# Fitting a minibinder to Haloplanus PilT

How can one small protein suit a surface that is acidic in one place, oily in another and lined with polar side chains in between? Charges need partners, nonpolar groups need cover, and both must fit at once. The site here belongs to the twitching motility protein PilT from Haloplanus, and the binder is a helical protein of 89 residues. All the structures are computer models, so every effect on binding is a prediction rather than a measurement.

Target sequence: MAERSPSPVFLDTTVVSNFASTDGLGSLTTVLEPPVVVPTVRDEIERGERAGYEYLGVAVDALGESLPIREVPSEADDSDIRDHLDIGEAESILGVLAHGGAVATDDLAARRVAERRDLPVTGSIGLSCLVSNASRSTAKRLTSGSMGGANTEGTTRRSRA

Starting binder: DDRDDEDFFARQRRSLAALIAQFDEFANIIGRLFEGGGDEEMIEEAREFLEVIGVPYDDDSDDELFRALFEVFEILLELMLDLLEDLGR

Backbone model:
Amino acid sequence: MAERSPSPVFLDTTVVSNFASTDGLGSLTTVLEPPVVVPTVRDEIERGERAGYEYLGVAVDALGESLPIREVPSEADDSDIRDHLDIGEAESILGVLAHGGAVATDDLAARRVAERRDLPVTGSIGLSCLVSNASRSTAKRLTSGSMGGANTEGTTRRSRA
Amino acid sequence: DDRDDEDFFARQRRSLAALIAQFDEFANIIGRLFEGGGDEEMIEEAREFLEVIGVPYDDDSDDELFRALFEVFEILLELMLDLLEDLGR
Repeated sequence: MAERSPSPVFLDTTVVSNFASTDGLGSLTTVLEPPVVVPTVRDEIERGERAGYEYLGVAVDALGESLPIREVPSEADDSDIRDHLDIGEAESILGVLAHGGAVATDDLAARRVAERRDLPVTGSIGLSCLVSNASRSTAKRLTSGSMGGANTEGTTRRSRA
Repeated sequence: DDRDDEDFFARQRRSLAALIAQFDEFANIIGRLFEGGGDEEMIEEAREFLEVIGVPYDDDSDDELFRALFEVFEILLELMLDLLEDLGR
């Protein structure tokens, strides 16, 4: 059944981090209506922000709001997944197995595990394409005036000029 | 716990390495496509690459394939530049 964008999309920590650091998390959560994270990913995001990755603040603010948290049953069935992947990646795939939907990850091993299980999988690049298509008229305005930032404060600096 | 800080940093470095590996594979695919001029085997390899990274495209023309590959190039550049700024200043 799960057609194109099966709900929910489970984001692993790396994907959340990439969209937070590029100021794209708000658009992502809107387009995906919304994506979710597992508790392990929530914990990793919170620890990363405390460790000094200040750009994660937007993701921390979204947790439980525009970025809902979905529990993974502790009897989730696959030790192969847990043995071969980092815990955030493994729990995200187990979330898809338990709740349906898709997993978003950039790690090649995690993607291969999801594909072998016939689970829908995407990543930062695919999601960026999806967001860009959904907000094409707005994206033209944004790229002409809003983000740049090579010259501004300390969180992130892009070719802002 | 210092270990938690190091774990997140290591995860970010793995994320960058994964994107660089994807960029390297992408560059090889693009180079071979230009060299081969539309070789069927190379076209299929490019389609598989897009499917692996989760990029949708219409499968009804090579023009759509090349458009999708160009979009991937732009996105990879933006992501890598943002990550490099965040990690290395």

In the starting model, the binder's helix 1 runs past target Thr14, Glu44 and Asp86. Helix 2 and the following loop approach target Arg111, Ile125 and Cys129, while helix 3 stretches from that region to target Ser21 and Tyr55. Each step mutates the baseline, meaning the best design so far, and is compared with it. Mutations always refer to the binder.

## Helix 3 and its surroundings

Q: What does Asp59→Pro do in the loop after helix 2?

A: The ranking is about the same, and the baseline stays. Neither residue makes steady contact with the target, which may explain why the model tolerates losing a charge and stiffening the backbone here.

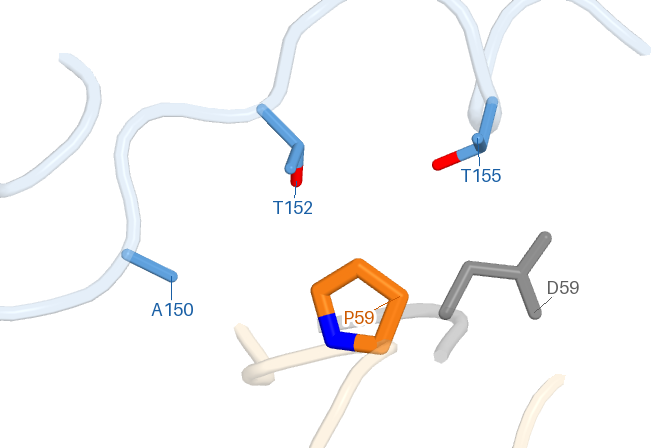
Asp59→Pro is shown with target Ala150, Thr152 and Thr155, with the old side chain gray, the new one orange and target residues blue. Here and below, any dashes link polar atoms that lie close in one sampled model; the text counts only contacts that most of the models share.

Q: How does Leu79→Ile fare in helix 3?

A: It ranks worse and is dropped. Leu79 rests against target Asn18, whereas the isoleucine variant cannot be placed confidently on the target. Isoleucine branches closer to the backbone, which may spoil the fit or the helix, but there are no reliable new contacts to check.

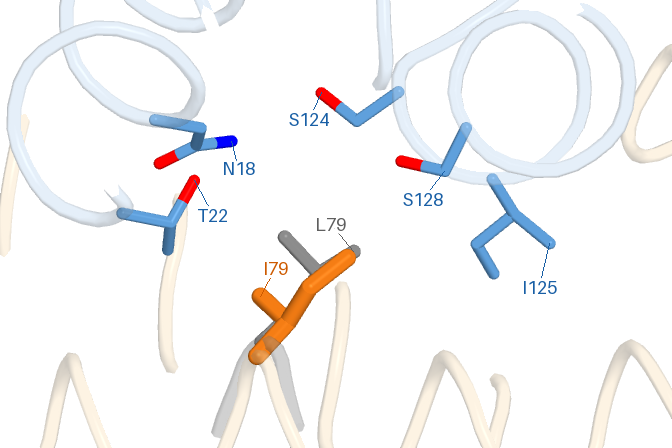
Leu79→Ile is shown with target Asn18, Ser124 and Ile125.

Q: What follows from Asp5→Ala in helix 1, Val52→Ser in helix 2 and Asp86→Val in helix 3?

A: The trio is predicted to stabilize the complex and becomes the baseline. Binder Asp86 hydrogen-bonds to target Ser21 and lies against target Tyr55. Valine instead packs against both target Tyr53 and Tyr55, while binder Asp82 takes over the bond to Ser21. Ala5 only grazes target Ala51, where aspartate packs, and Ser52 keeps the backbone hydrogen bond to target Arg111. A nonpolar group plausibly suits the aromatic rings, though no mutation can be credited alone.

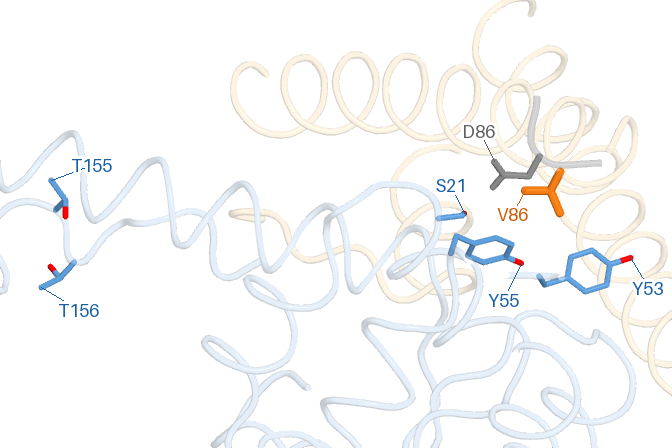
Asp86→Val is shown with target Ser21, Tyr53 and Tyr55.

Q: What about Ile53→Asp in helix 2, Val55→Tyr in the loop and Glu71→Tyr in helix 3?

A: This set is computed to be unfavorable and is discarded. Asp53 gains a salt bridge to target Arg111 and a backbone hydrogen bond to target Thr122, but gives up isoleucine's packing on target Ile125. Tyr55 stays against target Cys129, and Tyr71 replaces a hydrogen bond to target Ser132 with packing. Binder Asp82 also loses target Ser21. The new polar contacts apparently fail to repay these losses.

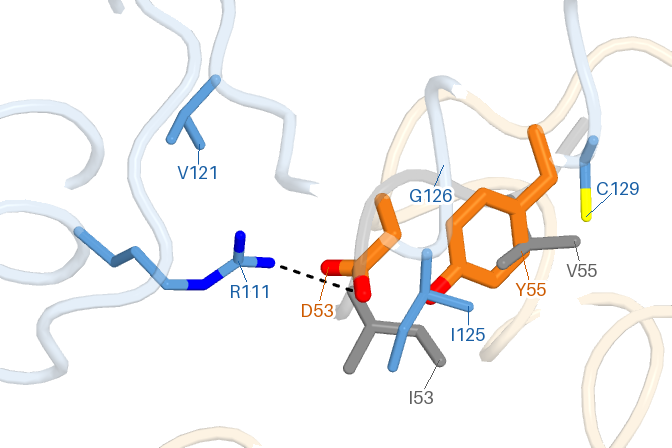
Ile53→Asp and Val55→Tyr are shown with target Arg111, Ile125 and Cys129.

Q: Does Arg89→Gln matter at the binder's C-terminus?

A: It is computed to be about neutral and is not kept. Arginine has no steady partner in this model, and glutamine merely brushes target Tyr53, so little seems to be at stake.

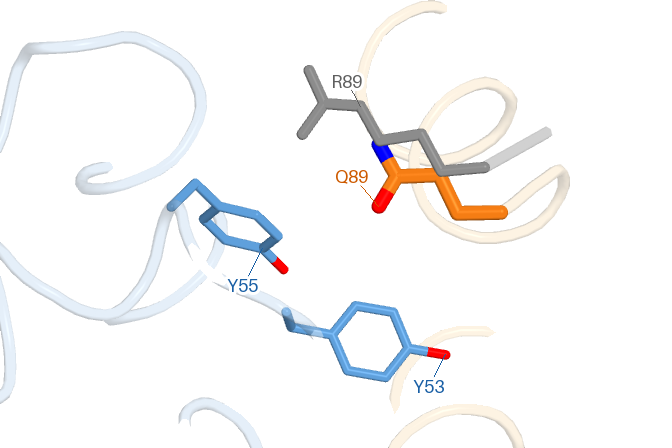
Arg89→Gln is shown with target Tyr53 and Tyr55.

## Helix 1 and the loop after helix 2

Q: What happens with Arg11→Lys in helix 1?

A: Lysine comes out ahead in the prediction and joins the baseline. Arginine packs against target Thr13 and Glu44 and forms a salt bridge with Glu44. Lysine leaves Thr13 but bridges both Glu44 and target Asp86, while binder Arg14 loses its own bridge to that aspartate. The compact ammonium group may sit more easily between the acids, although arginine reaches both in the starting model.

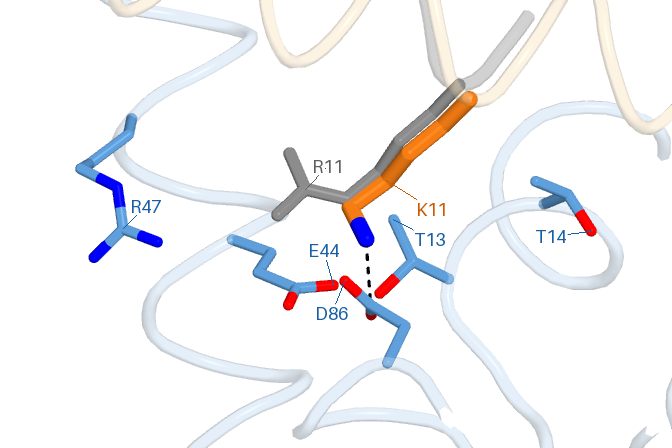
Arg11→Lys is shown with target Thr13, Glu44 and Asp86.

Q: How does Leu19→Tyr fare further along helix 1?

A: It is expected to hurt, so leucine stays. Leu19 packs against target Ile125, whereas tyrosine hydrogen-bonds to target Asn18 and Asp106. Binder Gln12 also loses its bond to target Ser17. The larger ring may disturb the seating of the helix, and its polar contacts may not replace the nonpolar one.

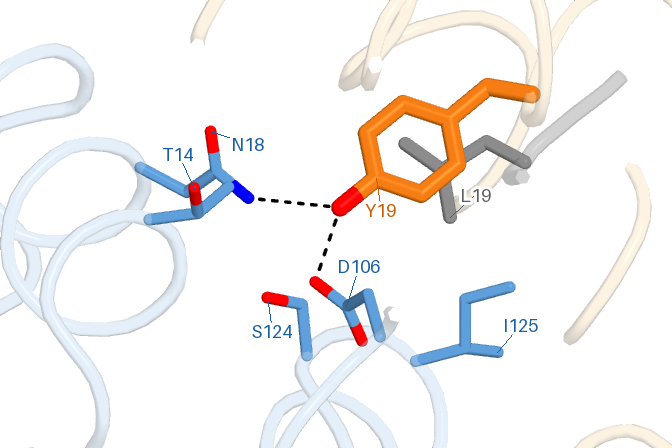
Leu19→Tyr is shown with target Asn18, Asp106 and Ile125.

Q: What comes of Ser15→Lys and Gln22→Ser in helix 1, with Val72→Phe in helix 3?

A: The variant ranks far worse and is rejected. In the baseline, Ser15 lies against target Thr14, and Gln22 and Val72 both touch target Ile125. The variant has no dependable bound arrangement. Crowding by lysine or phenylalanine is possible, as is lost packing at position 22.

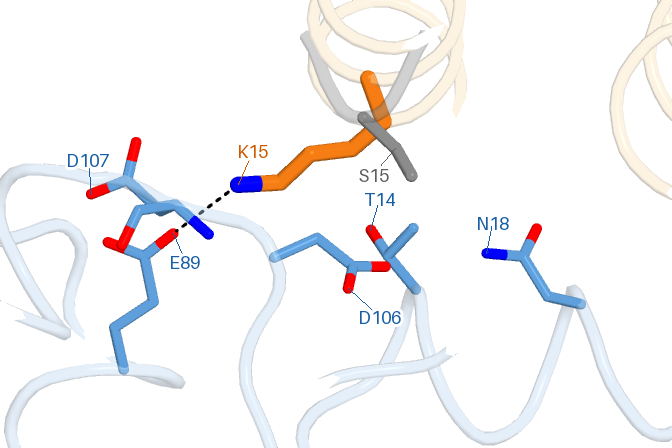
Ser15→Lys is shown with target Thr14, Asn18, Asp106 and Asp107.

Q: What about Ser15→Arg in helix 1, Gly54→Tyr in the loop and Glu71→Asn in helix 3?

A: These are predicted to destabilize the complex greatly, and none is kept. The baseline has Ser15 against target Thr14, Gly54 skimming target Val121, Thr122 and Gly126, and Glu71 hydrogen-bonded to target Ser132. The variant's position on the target is uncertain. Either large newcomer could lack room, but the cause is not isolated.

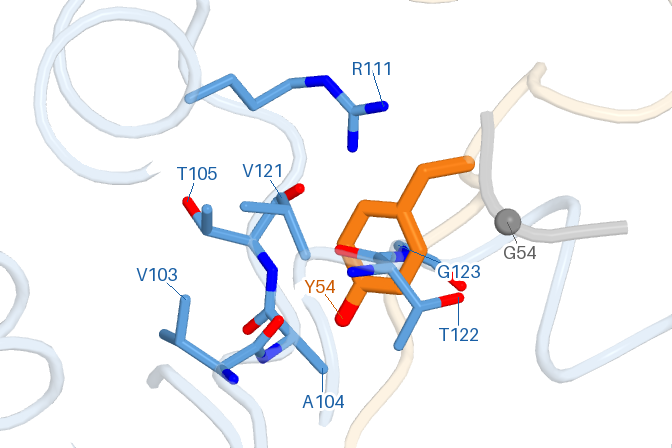
Gly54→Tyr is shown with target Arg111, Val121 and Thr122, with the variant laid onto the earlier design's pose.

Q: How do Gln12→His in helix 1 and the loop mutations Gly54→Trp and Val55→Thr fare?

A: They come out far behind in the prediction, leaving the baseline unchanged. Gln12 hydrogen-bonds to target Ser17 and Val55 packs against target Cys129, but the variant yields no trustworthy complex to compare. Both aromatic replacements of Gly54 accompany large setbacks. This suggests a tight space or a loop shape that needs glycine, although other mutations are present each time.

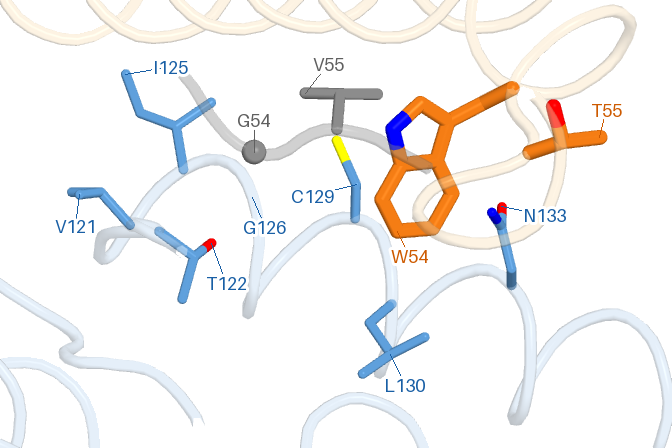
Gly54→Trp and Val55→Thr are shown with target Val121, Thr122, Gly126 and Cys129, with the variant laid onto the earlier design's pose.

Q: What results from Phe9→Tyr and Arg14→Ser in helix 1, with Leu76→Met in helix 3?

A: The prediction hardly moves, and the set is left behind. Either ring at position 9 only grazes target Tyr53, and methionine keeps leucine's contact with target Ile125. Serine loses arginine's salt bridges to target Glu89 and Asp107. Those bridges may contribute little, or new packing elsewhere, such as binder Leu83 against target Asn18, may compensate.

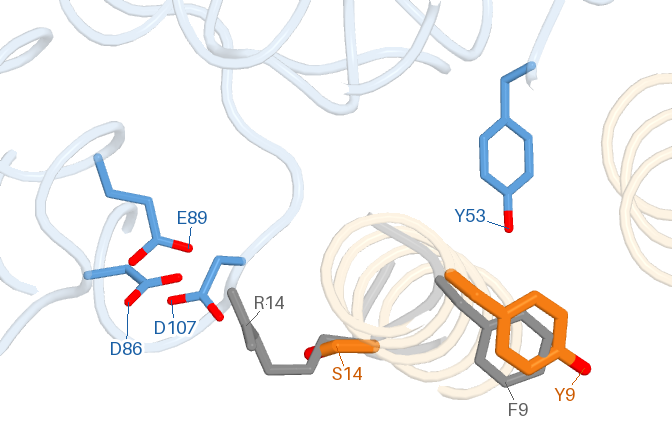
Arg14→Ser and Phe9→Tyr are shown with target Tyr53, Glu89 and Asp107.

## Around the target's Ile125, Cys129 and tyrosines

Q: What does Ile53→Leu do in helix 2?

A: It ranks better and enters the baseline. Both isomers pack against target Ile125, so the local contacts do not explain the gain. Leucine generally suits helices better and may settle this one. Binder Glu71 also gains a salt bridge to target Arg136, though that bridge appears in some earlier variants that rank no better.

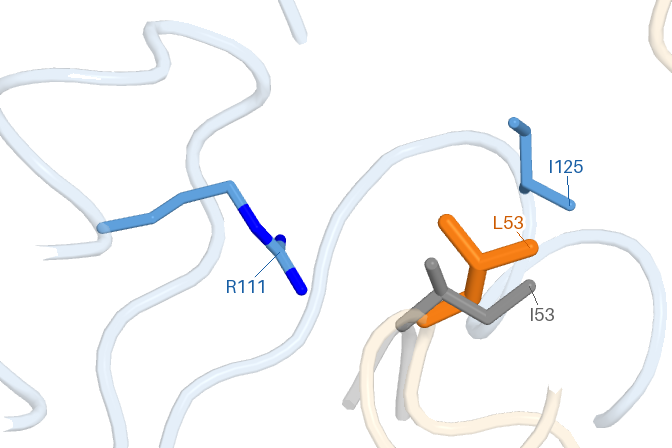
Ile53→Leu is shown with target Arg111 and Ile125.

Q: What follows from Asp4→Glu in helix 1, Leu53→Tyr in helix 2 and Pro56→Lys in the loop?

A: The combination is expected to hurt and is set aside. Glu4 keeps the contact with target Arg47 and adds a salt bridge to target Arg50, and Tyr53 still meets target Ile125. However, Lys56 touches target Glu3 instead of proline's partners, target Cys129 and Leu130. Binder Ser52 also loses its backbone bond to target Arg111. A less snug fit around the loop may outweigh the added bridge.

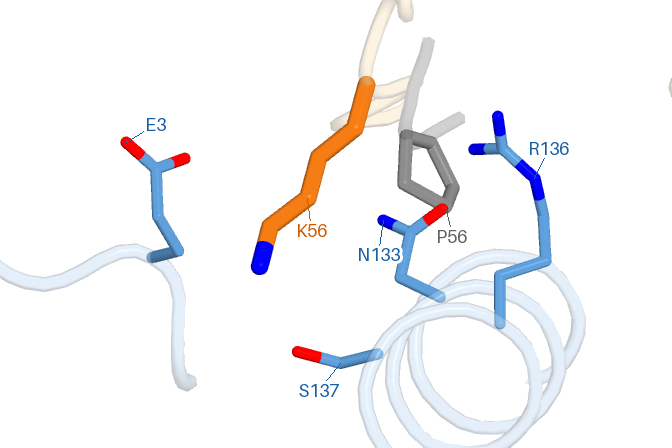
Pro56→Lys is shown with target Glu3, Asn133 and Arg136, with the old binder laid onto the new pose.

Q: How does Arg89→Gln fare on the present baseline?

A: It again ranks about level, and arginine stays. Here Arg89 hydrogen-bonds to the backbone of target Gly52 and packs against target Tyr53, while glutamine only skims target Tyr53 and Tyr55. These terminal contacts appear dispensable, perhaps because chain ends are mobile.

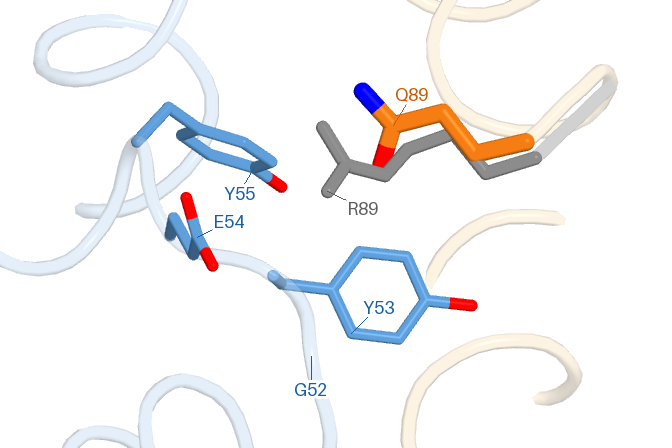
Arg89→Gln is shown with target Gly52, Tyr53 and Tyr55.

Q: What about Phe9→Leu and Ala18→Ser in helix 1, with Glu71→Arg in helix 3?

A: The set is computed to be unfavorable and is not adopted. Leu9 packs more closely against target Tyr53, and Ser18 adds a hydrogen bond to the backbone of target Leu108. Arg71 still touches target Cys129, but loses glutamate's hydrogen bond to target Ser132 and puts a positive charge beside its former salt-bridge partner, target Arg136. That reversal is a plausible cause, though it is not tested alone.

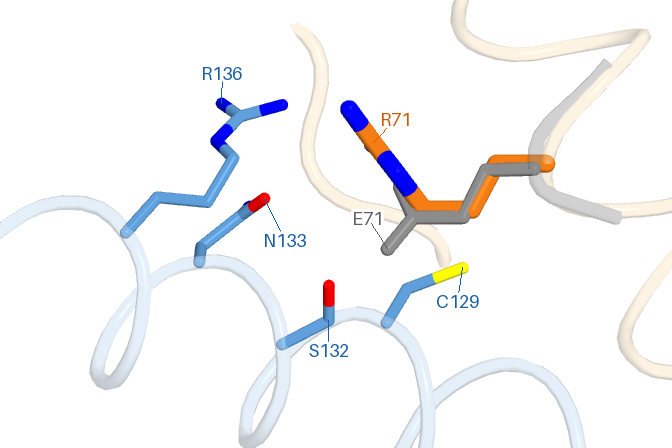
Glu71→Arg is shown with target Cys129, Ser132 and Arg136.

Q: What does Val86→Ile change in helix 3?

A: The predicted effect is negligible, so valine remains. Both side chains lie against target Tyr53 and Tyr55, and the extra carbon seems to add nothing useful.

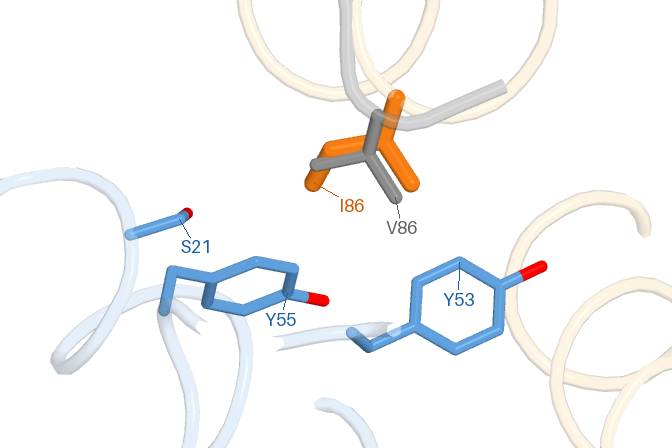
Val86→Ile is shown with target Ser21, Tyr53 and Tyr55.

Q: What comes of Gln12→Met in helix 1, with Val72→Ala and Ile75→His in helix 3?

A: Together they are predicted to stabilize the complex, and all are kept. Met12 trades a hydrogen bond to target Ser17 for packing against it and target Thr14. His75 leaves target Ile125, stays against target Ser128 and Cys129, and adds a hydrogen bond to target Ser132. Ala72 has only slight contact with Ile125 and may make room for the histidine ring. Binder Leu19 and Leu53 also lose Ile125, so better fit elsewhere presumably compensates. The individual contributions are unresolved.

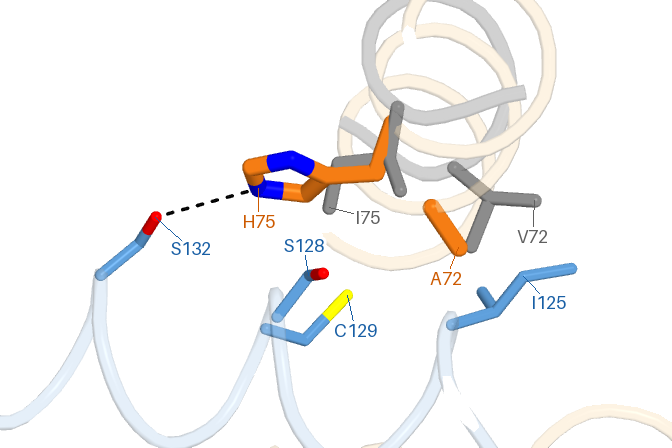
Ile75→His and Val72→Ala are shown with target Ile125, Ser128, Cys129 and Ser132.

## What this target wants

That step gives the best design overall, which ranks far better than the start and has a confidently predicted interface. It carries Asp5→Ala, Arg11→Lys, Gln12→Met, Val52→Ser, Ile53→Leu, Val72→Ala, Ile75→His and Asp86→Val.

Final binder: DDRDAEDFFAKMRRSLAALIAQFDEFANIIGRLFEGGGDEEMIEEAREFLESLGVPYDDDSDDELFRALFEAFEHLLELMLDLLEVLGR

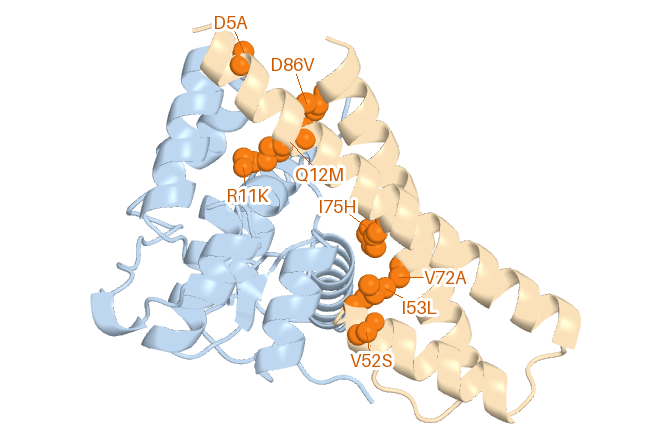
The whole final complex is shown with the target pale blue, the binder pale orange and the side chains that differ from the start as orange spheres.

On helix 1, the predictions favor lysine at binder position 11, between target Glu44 and Asp86. Beside it, the best model has Met12 and a small Ser15 against target Thr14, and Phe8 against target Gly48, Tyr53 and Leu56.

Around target Ile125 and Cys129, the predictions favor moderately sized, mostly nonpolar side chains. Binder Gln22, Leu76 and Leu79 cover Ile125, while Val55 and Pro56 meet Cys129. Leucine is preferred to isoleucine at binder positions 53 and 79, and the backbones of Ser52 and Leu53 bond to target Arg111 and Thr122.

Along helix 3, the favored design pairs an acid at position 71 with target Arg136, His75 with target Ser132, and Asp82 with target Ser21. Valine or isoleucine at binder position 86 suits the target's tyrosines, while binder positions 59 and 89 tolerate the changes tried.

The predictions argue against tyrosine at binder position 19. With less certainty, because the mutations come in groups, they also argue against long basic side chains at 15, aromatic rings at 54, and replacing Pro56 or Glu71. An added salt bridge or hydrogen bond is not expected to help reliably when existing packing is lost with it.